# Editing an antibody Fv against a Methanosarcinaceae metal-binding protein

The target, a metal-binding protein from Methanosarcinaceae: MHKDELIQLHTLMAQIKRYLEDQGVEHDFEDYNSLSISPVHIHRSKAEHKHAIFILGNHLASIISEDEISSVSRTSIRMQEFAERSGNGVSHSN

The starting Fv, numbered sequentially along each chain: VH: EVQLLESGGGLVQPGGSLRLSCAASGFTISGFRLSWVRQAPGKGLELVSDISSEKYGSATYYSDSVKDRFTISRDDSKNTLYLQMNSLRAEDTAVYYCTVRLLMRGFYWGQGTLVTVSS VL: DIQLTQSPSSLSASVGDRVTITCRASQSLSGKSSKRLHWYQQKPGKAPKLLIYRASVLKSGVPSRFSGSGSGTDFTLTISSLQPEDFATYYCQHNEGSYLTFGGGTKVEIK

Every structure and binding effect described here was computed, not measured.

## 1. VH F27Y and VH Y56F

With VH F27Y and Y56F, predicted affinity was far lower than for the starting baseline. F27 in CDR-H1 had rested against the target's I69, and Y56 in CDR-H2 against its D28. One ring gained a hydroxyl and the other lost one, but the variant could not be placed reliably, leaving the cause unclear.

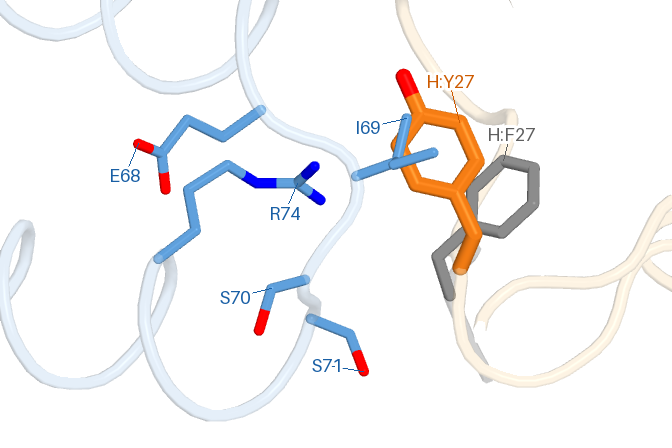
VH F27Y, overlaid on the baseline pose near target E68, I69 and S70, with the old side chain gray, the new orange and target residues blue. Dashes in these pictures mark polar contacts in a single prediction; the text goes by what most predictions agree on, which may be fewer bonds.

## 2. VH L103F and VL K32S

VH L103F with VL K32S left predicted affinity essentially unchanged, so the baseline stayed. In CDR-H3, phenylalanine kept leucine's contacts with target I63 and E66, trading V25 for H27 and S62. In CDR-L1, serine only grazed target E21 and D22, where lysine had packed. Elsewhere, VL R36 gained a salt bridge to E26 while VH K55 lost one to E66, so gains and losses may have cancelled.

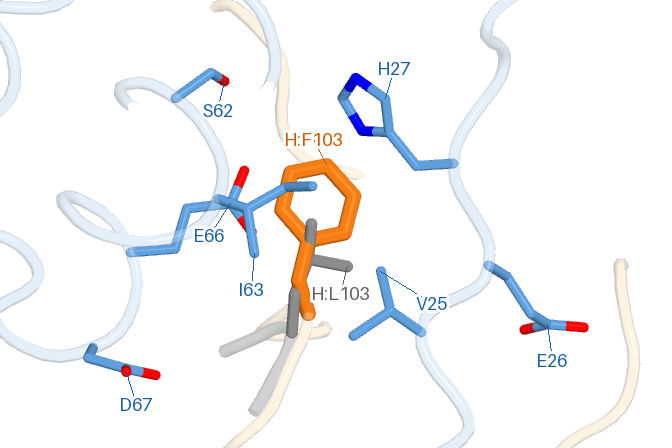
VH L103F among target V25, H27, S62, I63 and E66.

## 3. VH G31D and VL K32R

Predicted affinity was higher with VH G31D and VL K32R, and this variant became the baseline. Arginine added salt bridges to target E21 and D22 and a hydrogen bond to the E21 backbone, despite the nearby positive R18. Its broad guanidinium group plausibly suited these neighboring helical acids. VH D31, like the glycine before it, made only marginal contact, although neither edit was tested alone.

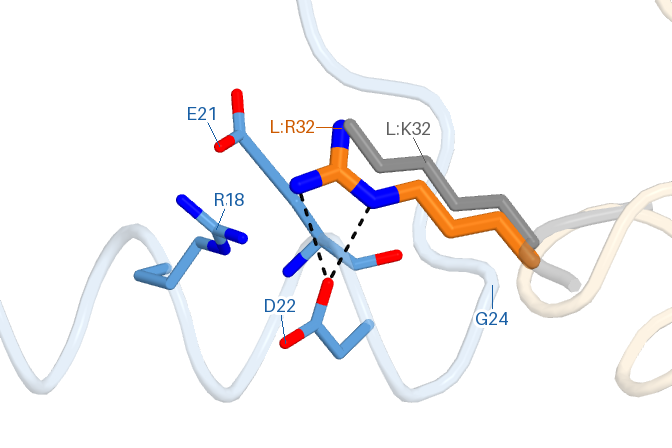
VL K32R beside target R18, E21 and D22.

## 4. VH F27Y and VH D31S

Combining VH F27Y and D31S was expected to reduce affinity sharply. Tyrosine still met target I69, while serine gave up aspartate's light contact with S65 and E66. In CDR-H3, L102 lost contact with target D67 and L103 lost its backbone hydrogen bonds to E66 and D67, suggesting that the CDR-H1 edits disturbed the neighboring loop.

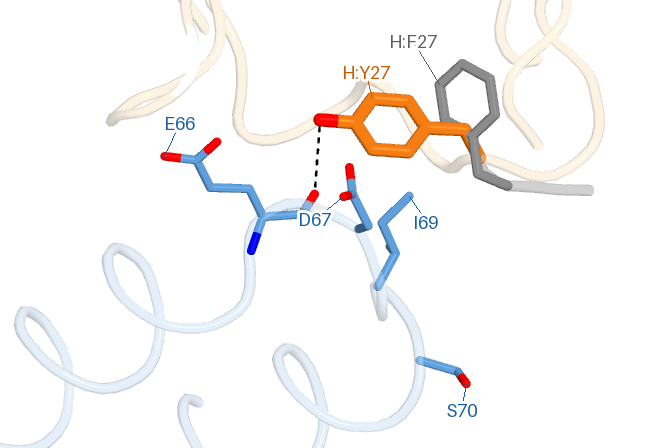
VH F27Y near target E66, D67, I69 and S70.

## 5. VH Y56K and VL S34A

VH Y56K and VL S34A gave about the same predicted affinity and were not kept. Lysine replaced a glancing contact with target H27 and D28 by a salt bridge to E66, while VL position 34 had no lasting contact either way. An exposed salt bridge may barely repay the cost of shedding water.

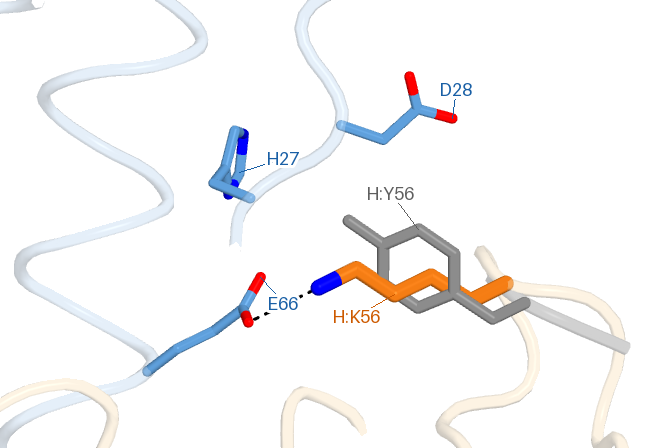
VH Y56K with target H27, D28 and E66.

## 6. VH L102R and VL G97N

Predicted affinity fell steeply with VH L102R and VL G97N. L102 had lain against target D67, and G97 in CDR-L3 had hydrogen-bonded to E26 through its backbone. Glycine allows backbone shapes that other residues resist, but without a dependable model neither edit could be singled out.

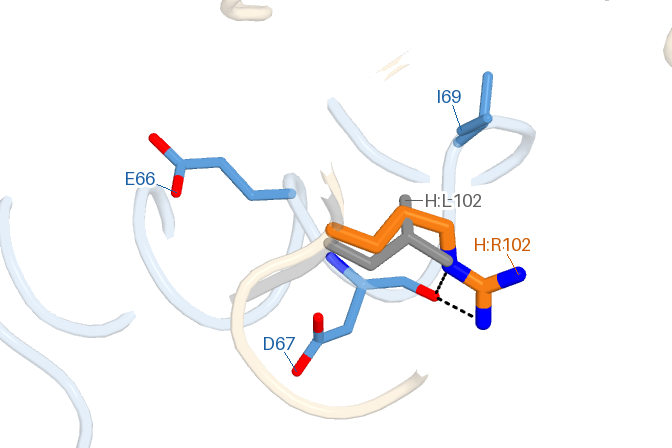
VH L102R near target E66, D67 and I69.

## 7. VH G26S and VH L102F

The pair VH G26S and L102F was expected to reduce affinity greatly. Phenylalanine kept the contact with target D67, but serine lost glycine's faint touch on I69, and VH Y108 also parted from I69. Looser packing around that hydrophobic loop residue may have contributed.

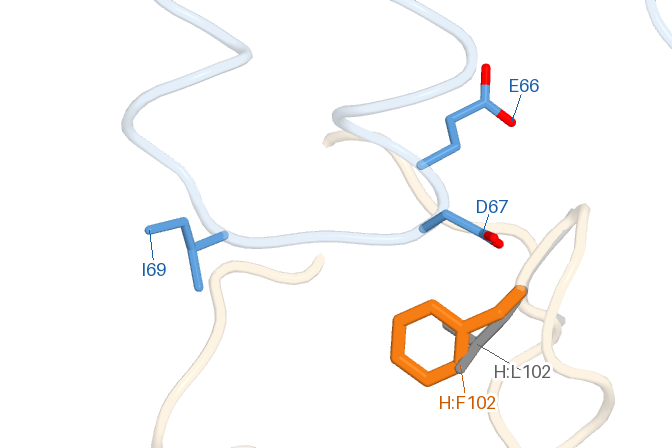
VH L102F beside target E66, D67 and I69.

## 8. VH Y56S and VH Y108V

For VH Y56S with Y108V, predicted affinity was much lower. Serine only brushed target D28, a small change from tyrosine, whereas valine failed to reach I69 as Y108 had. CDR-H3 also rearranged: L103 lost V25 and its backbone bond to D67, and M104 gained contacts with E66. The Y108 ring may have both covered I69 and steadied the loop.

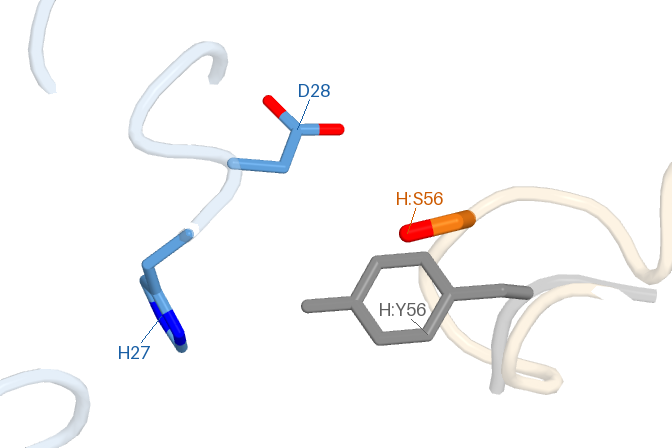
VH Y56S near target H27 and D28.

## 9. VH Y108G and VL G97S

VH Y108G together with VL G97S also gave far lower predicted affinity. Serine preserved the backbone bond to target E26, but removing the tyrosine ring again lost the I69 contact. Hydrogen bonds from VH L103 to E66 and VL R54 to Q23 disappeared too. This fitted a need for bulk at VH 108, though serine may have shared the blame.

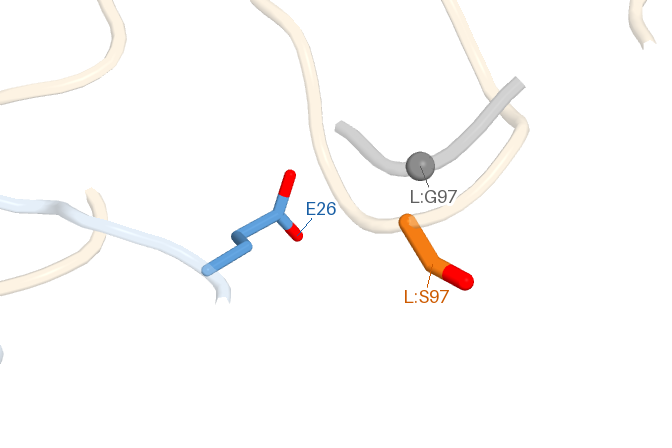
VL G97S next to target E26.

## 10. VL K35N and VL G97T

A large drop in predicted affinity followed VL K35N and G97T. K35 had leaned on target Q23, and G97 had bonded to E26. The edits removed a positive charge near an acidic surface and put a branched residue in place of glycine, but the modelled complex was too uncertain to show which mattered.

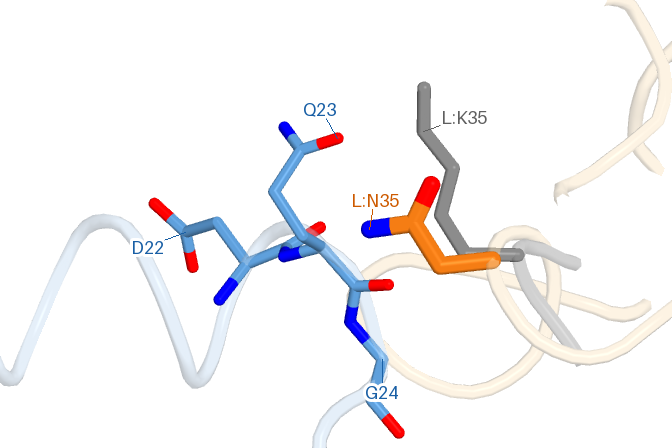
VL K35N, overlaid on the baseline pose, with target D22, Q23 and G24.

## 11. VH T28L and VH R105N

VH T28L and R105N were expected to reduce affinity substantially. T28 had made no persistent contact, whereas R105 had held target D67 through packing, a salt bridge and a backbone hydrogen bond. Asparagine could not form a salt bridge, but no trustworthy pose emerged to tie the result to that.

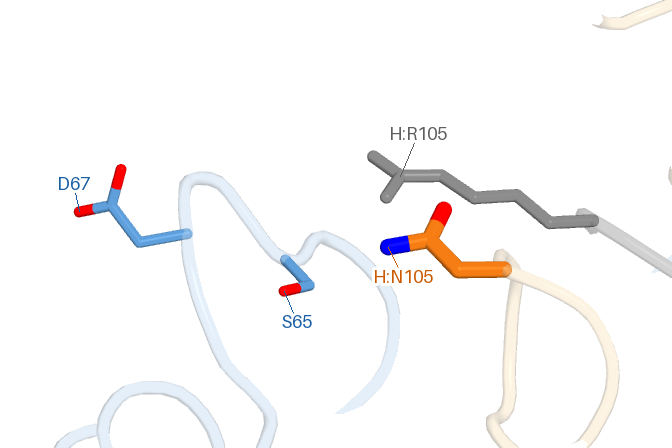
VH R105N near target S65 and D67.

## 12. VH F32H and VH M104L

Predicted affinity was far lower after VH F32H and M104L. F32 had covered target E66 and I69, while M104 had nestled against L20, Q23, V25 and D67. Histidine made the ring more polar and leucine kept its position hydrophobic, but their placement remained unresolved.

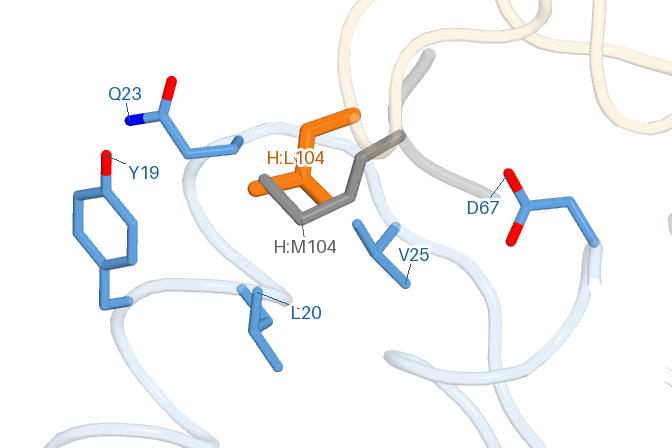
VH M104L among target L20, Q23, V25 and D67.

## 13. VH D31N and VH L102F

Pairing VH D31N with L102F lowered predicted affinity markedly. D31 had skimmed target S65 and E66, and L102 had contacted D67. No reliable structure explained the decline, though both variants carrying L102F had now fared poorly.

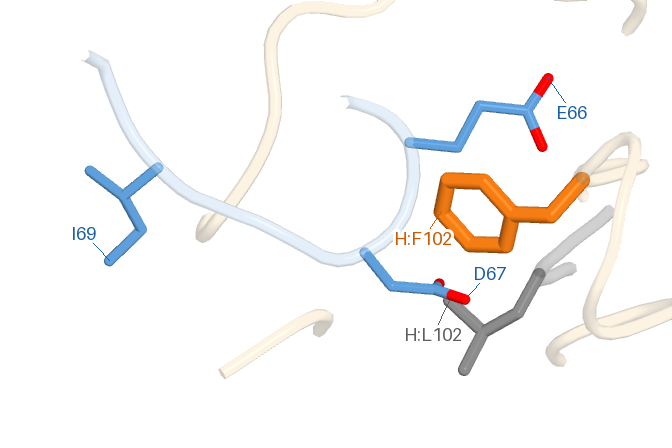
VH L102F with target E66, D67 and I69.

## 14. VH L102R and VH M104L

VH L102R with M104L was expected to enhance affinity, and both edits entered the baseline. Arginine kept the contact with target D67 and added a hydrogen bond to its backbone. Leucine retained methionine's contacts with L20, V25 and D67, losing Q23. VH D31 now pressed against S65, and F32 against D67.

Each edit had appeared in a poor variant, which suggested that the earlier partners, VL G97N and VH F32H, were harmful, or that these two worked best together.

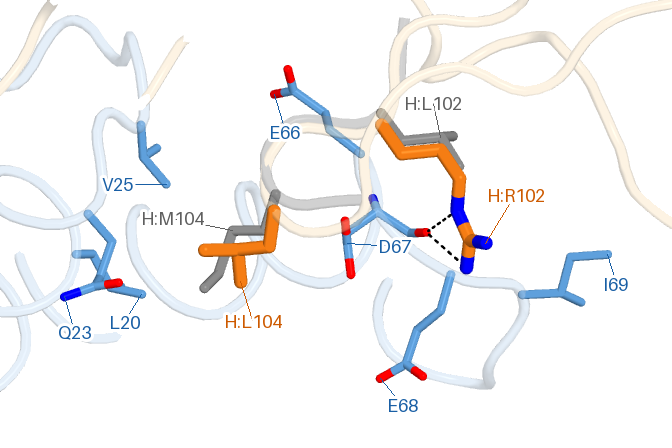
VH L102R and M104L with target L20, Q23, V25, D67 and I69.

## 15. VH L104V and VL G97N

With VH L104V and VL G97N, predicted affinity was much lower. L104 had reached target L20 and V25, which the shorter valine might not do, and G97 had bonded to E26. No credible pose was available to check this, but every variant replacing G97 had done badly.

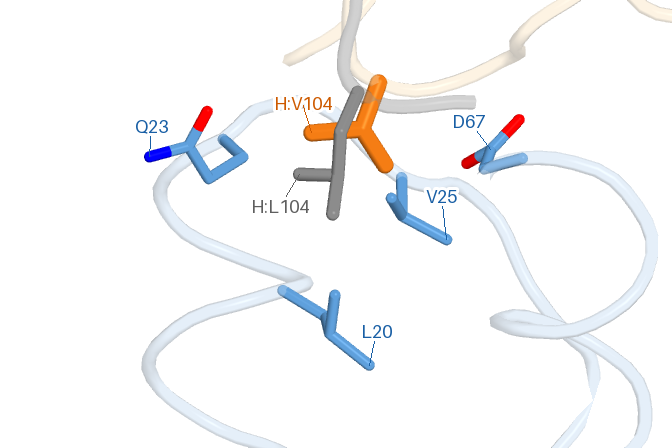
VH L104V near target L20, Q23, V25 and D67.

## 16. VH D31K and VH L103A

Predicted affinity hardly moved with VH D31K and L103A, and the baseline stood. Lysine lost aspartate's hydrogen bond to target S65. Alanine gave up V25 and I63 but kept the backbone bonds to E66 and D67, suggesting that the main chain mattered more than bulk here. Elsewhere, VL N95 gained a hydrogen bond to E26, while VH K55 and Y56 lost theirs to S62 and E66.

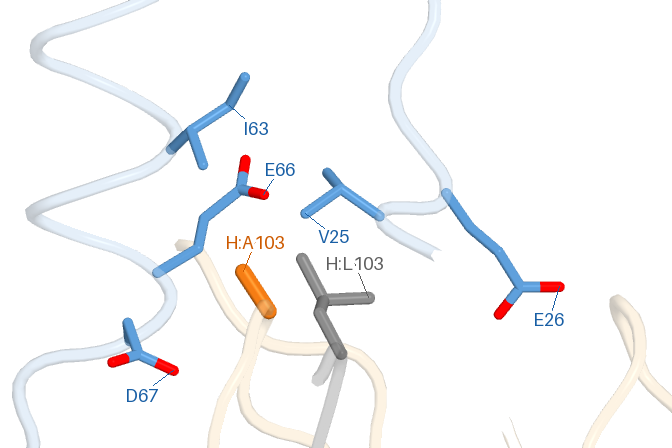
VH L103A among target V25, I63, E66 and D67.

## 17. VH L103A and VH R105T

VH L103A and R105T gave higher predicted affinity and were carried forward. Alanine kept the backbone bond to target E66, though not to D67, and VL N95 again bonded to E26. Threonine exchanged arginine's salt bridges with D67 and E68 for a side-chain hydrogen bond to D67, retaining the backbone bond. A compact hydroxyl may have suited this spot, but variant 16 had also changed D31, so the gain could not be assigned to threonine alone.

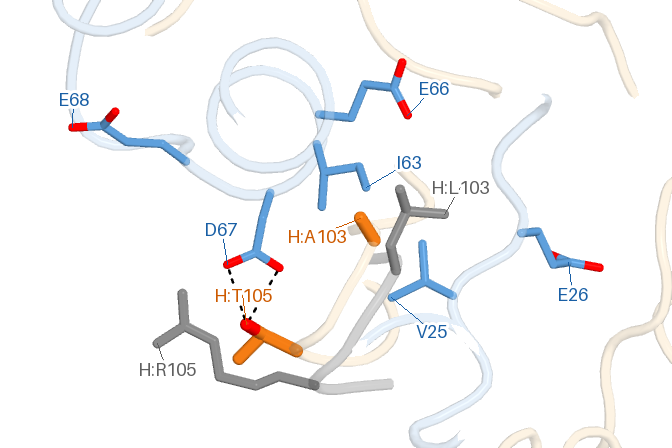
VH L103A and R105T with target V25, I63, E66, D67 and E68.

## 18. VH D31I and VH T105R

VH D31I with T105R was expected to reduce affinity by a wide margin. Isoleucine lost the contact and hydrogen bond with target S65, and arginine replaced threonine's hydrogen bonds to D67 with a salt bridge. The pose shifted, with VH F32 leaving D67 and I69, and R102 no longer resting on D67. Because variant 16 had tolerated R105 alongside A103, isoleucine was the likelier cause.

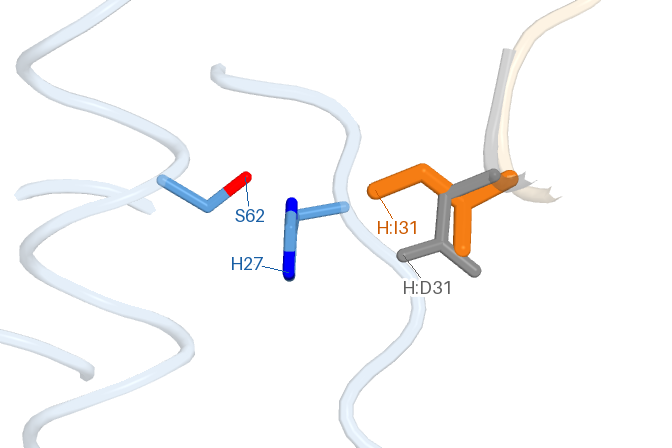
VH D31I near target H27 and S62, with the baseline binder overlaid on the new pose.

## The final design

Variant 17 was the best overall, carrying VH G31D, L102R, L103A, M104L and R105T, plus VL K32R. Its predicted affinity was far higher than at the start, and its interface was modelled with moderate confidence.

Final sequence: VH: EVQLLESGGGLVQPGGSLRLSCAASGFTISDFRLSWVRQAPGKGLELVSDISSEKYGSATYYSDSVKDRFTISRDDSKNTLYLQMNSLRAEDTAVYYCTVRRALTGFYWGQGTLVTVSS VL: DIQLTQSPSSLSASVGDRVTITCRASQSLSGRSSKRLHWYQQKPGKAPKLLIYRASVLKSGVPSRFSGSGSGTDFTLTISSLQPEDFATYYCQHNEGSYLTFGGGTKVEIK

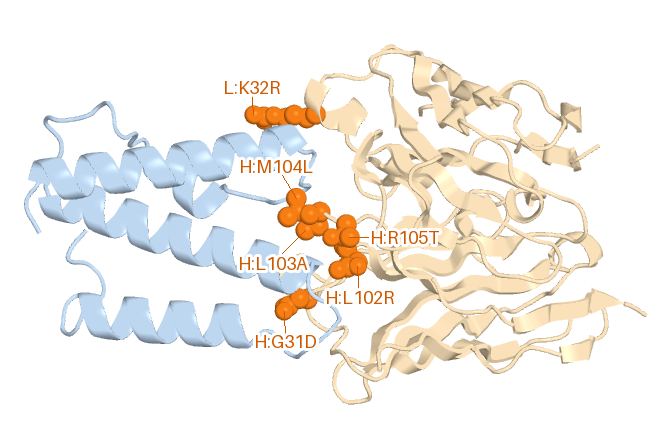
The final complex, with the target pale blue, the binder pale orange and side chains changed from the start as orange spheres.

## What this target wants from a binder

The predictions favored a CDR-H3 fitted against target E66 and D67, largely through backbone hydrogen bonds. The best combination had arginine at VH 102 bonding to the D67 backbone, alanine at 103 (where larger hydrophobic residues were tolerated), leucine at 104 against L20 and V25, and threonine at 105 bonding to D67.

They also favored hydrophobic cover for target I69 from VH V2, F27, F32 and Y108, and positive side chains facing the acids: VL R32 at E21 and D22, VH R101 at E26, and VH K55 at E66. Aspartate at VH 31 bonded to S65, although lysine was tolerated. VL K35, R36 and R54 lined Q23 and G24, while N95 and the G97 backbone held E26.

With the caveat that edits always came in pairs, the predictions argued against replacing VL G97, shrinking VH Y108, making VH F27 or F32 more polar, or putting phenylalanine at VH 102. Extra salt bridges alone did not guarantee higher predicted affinity.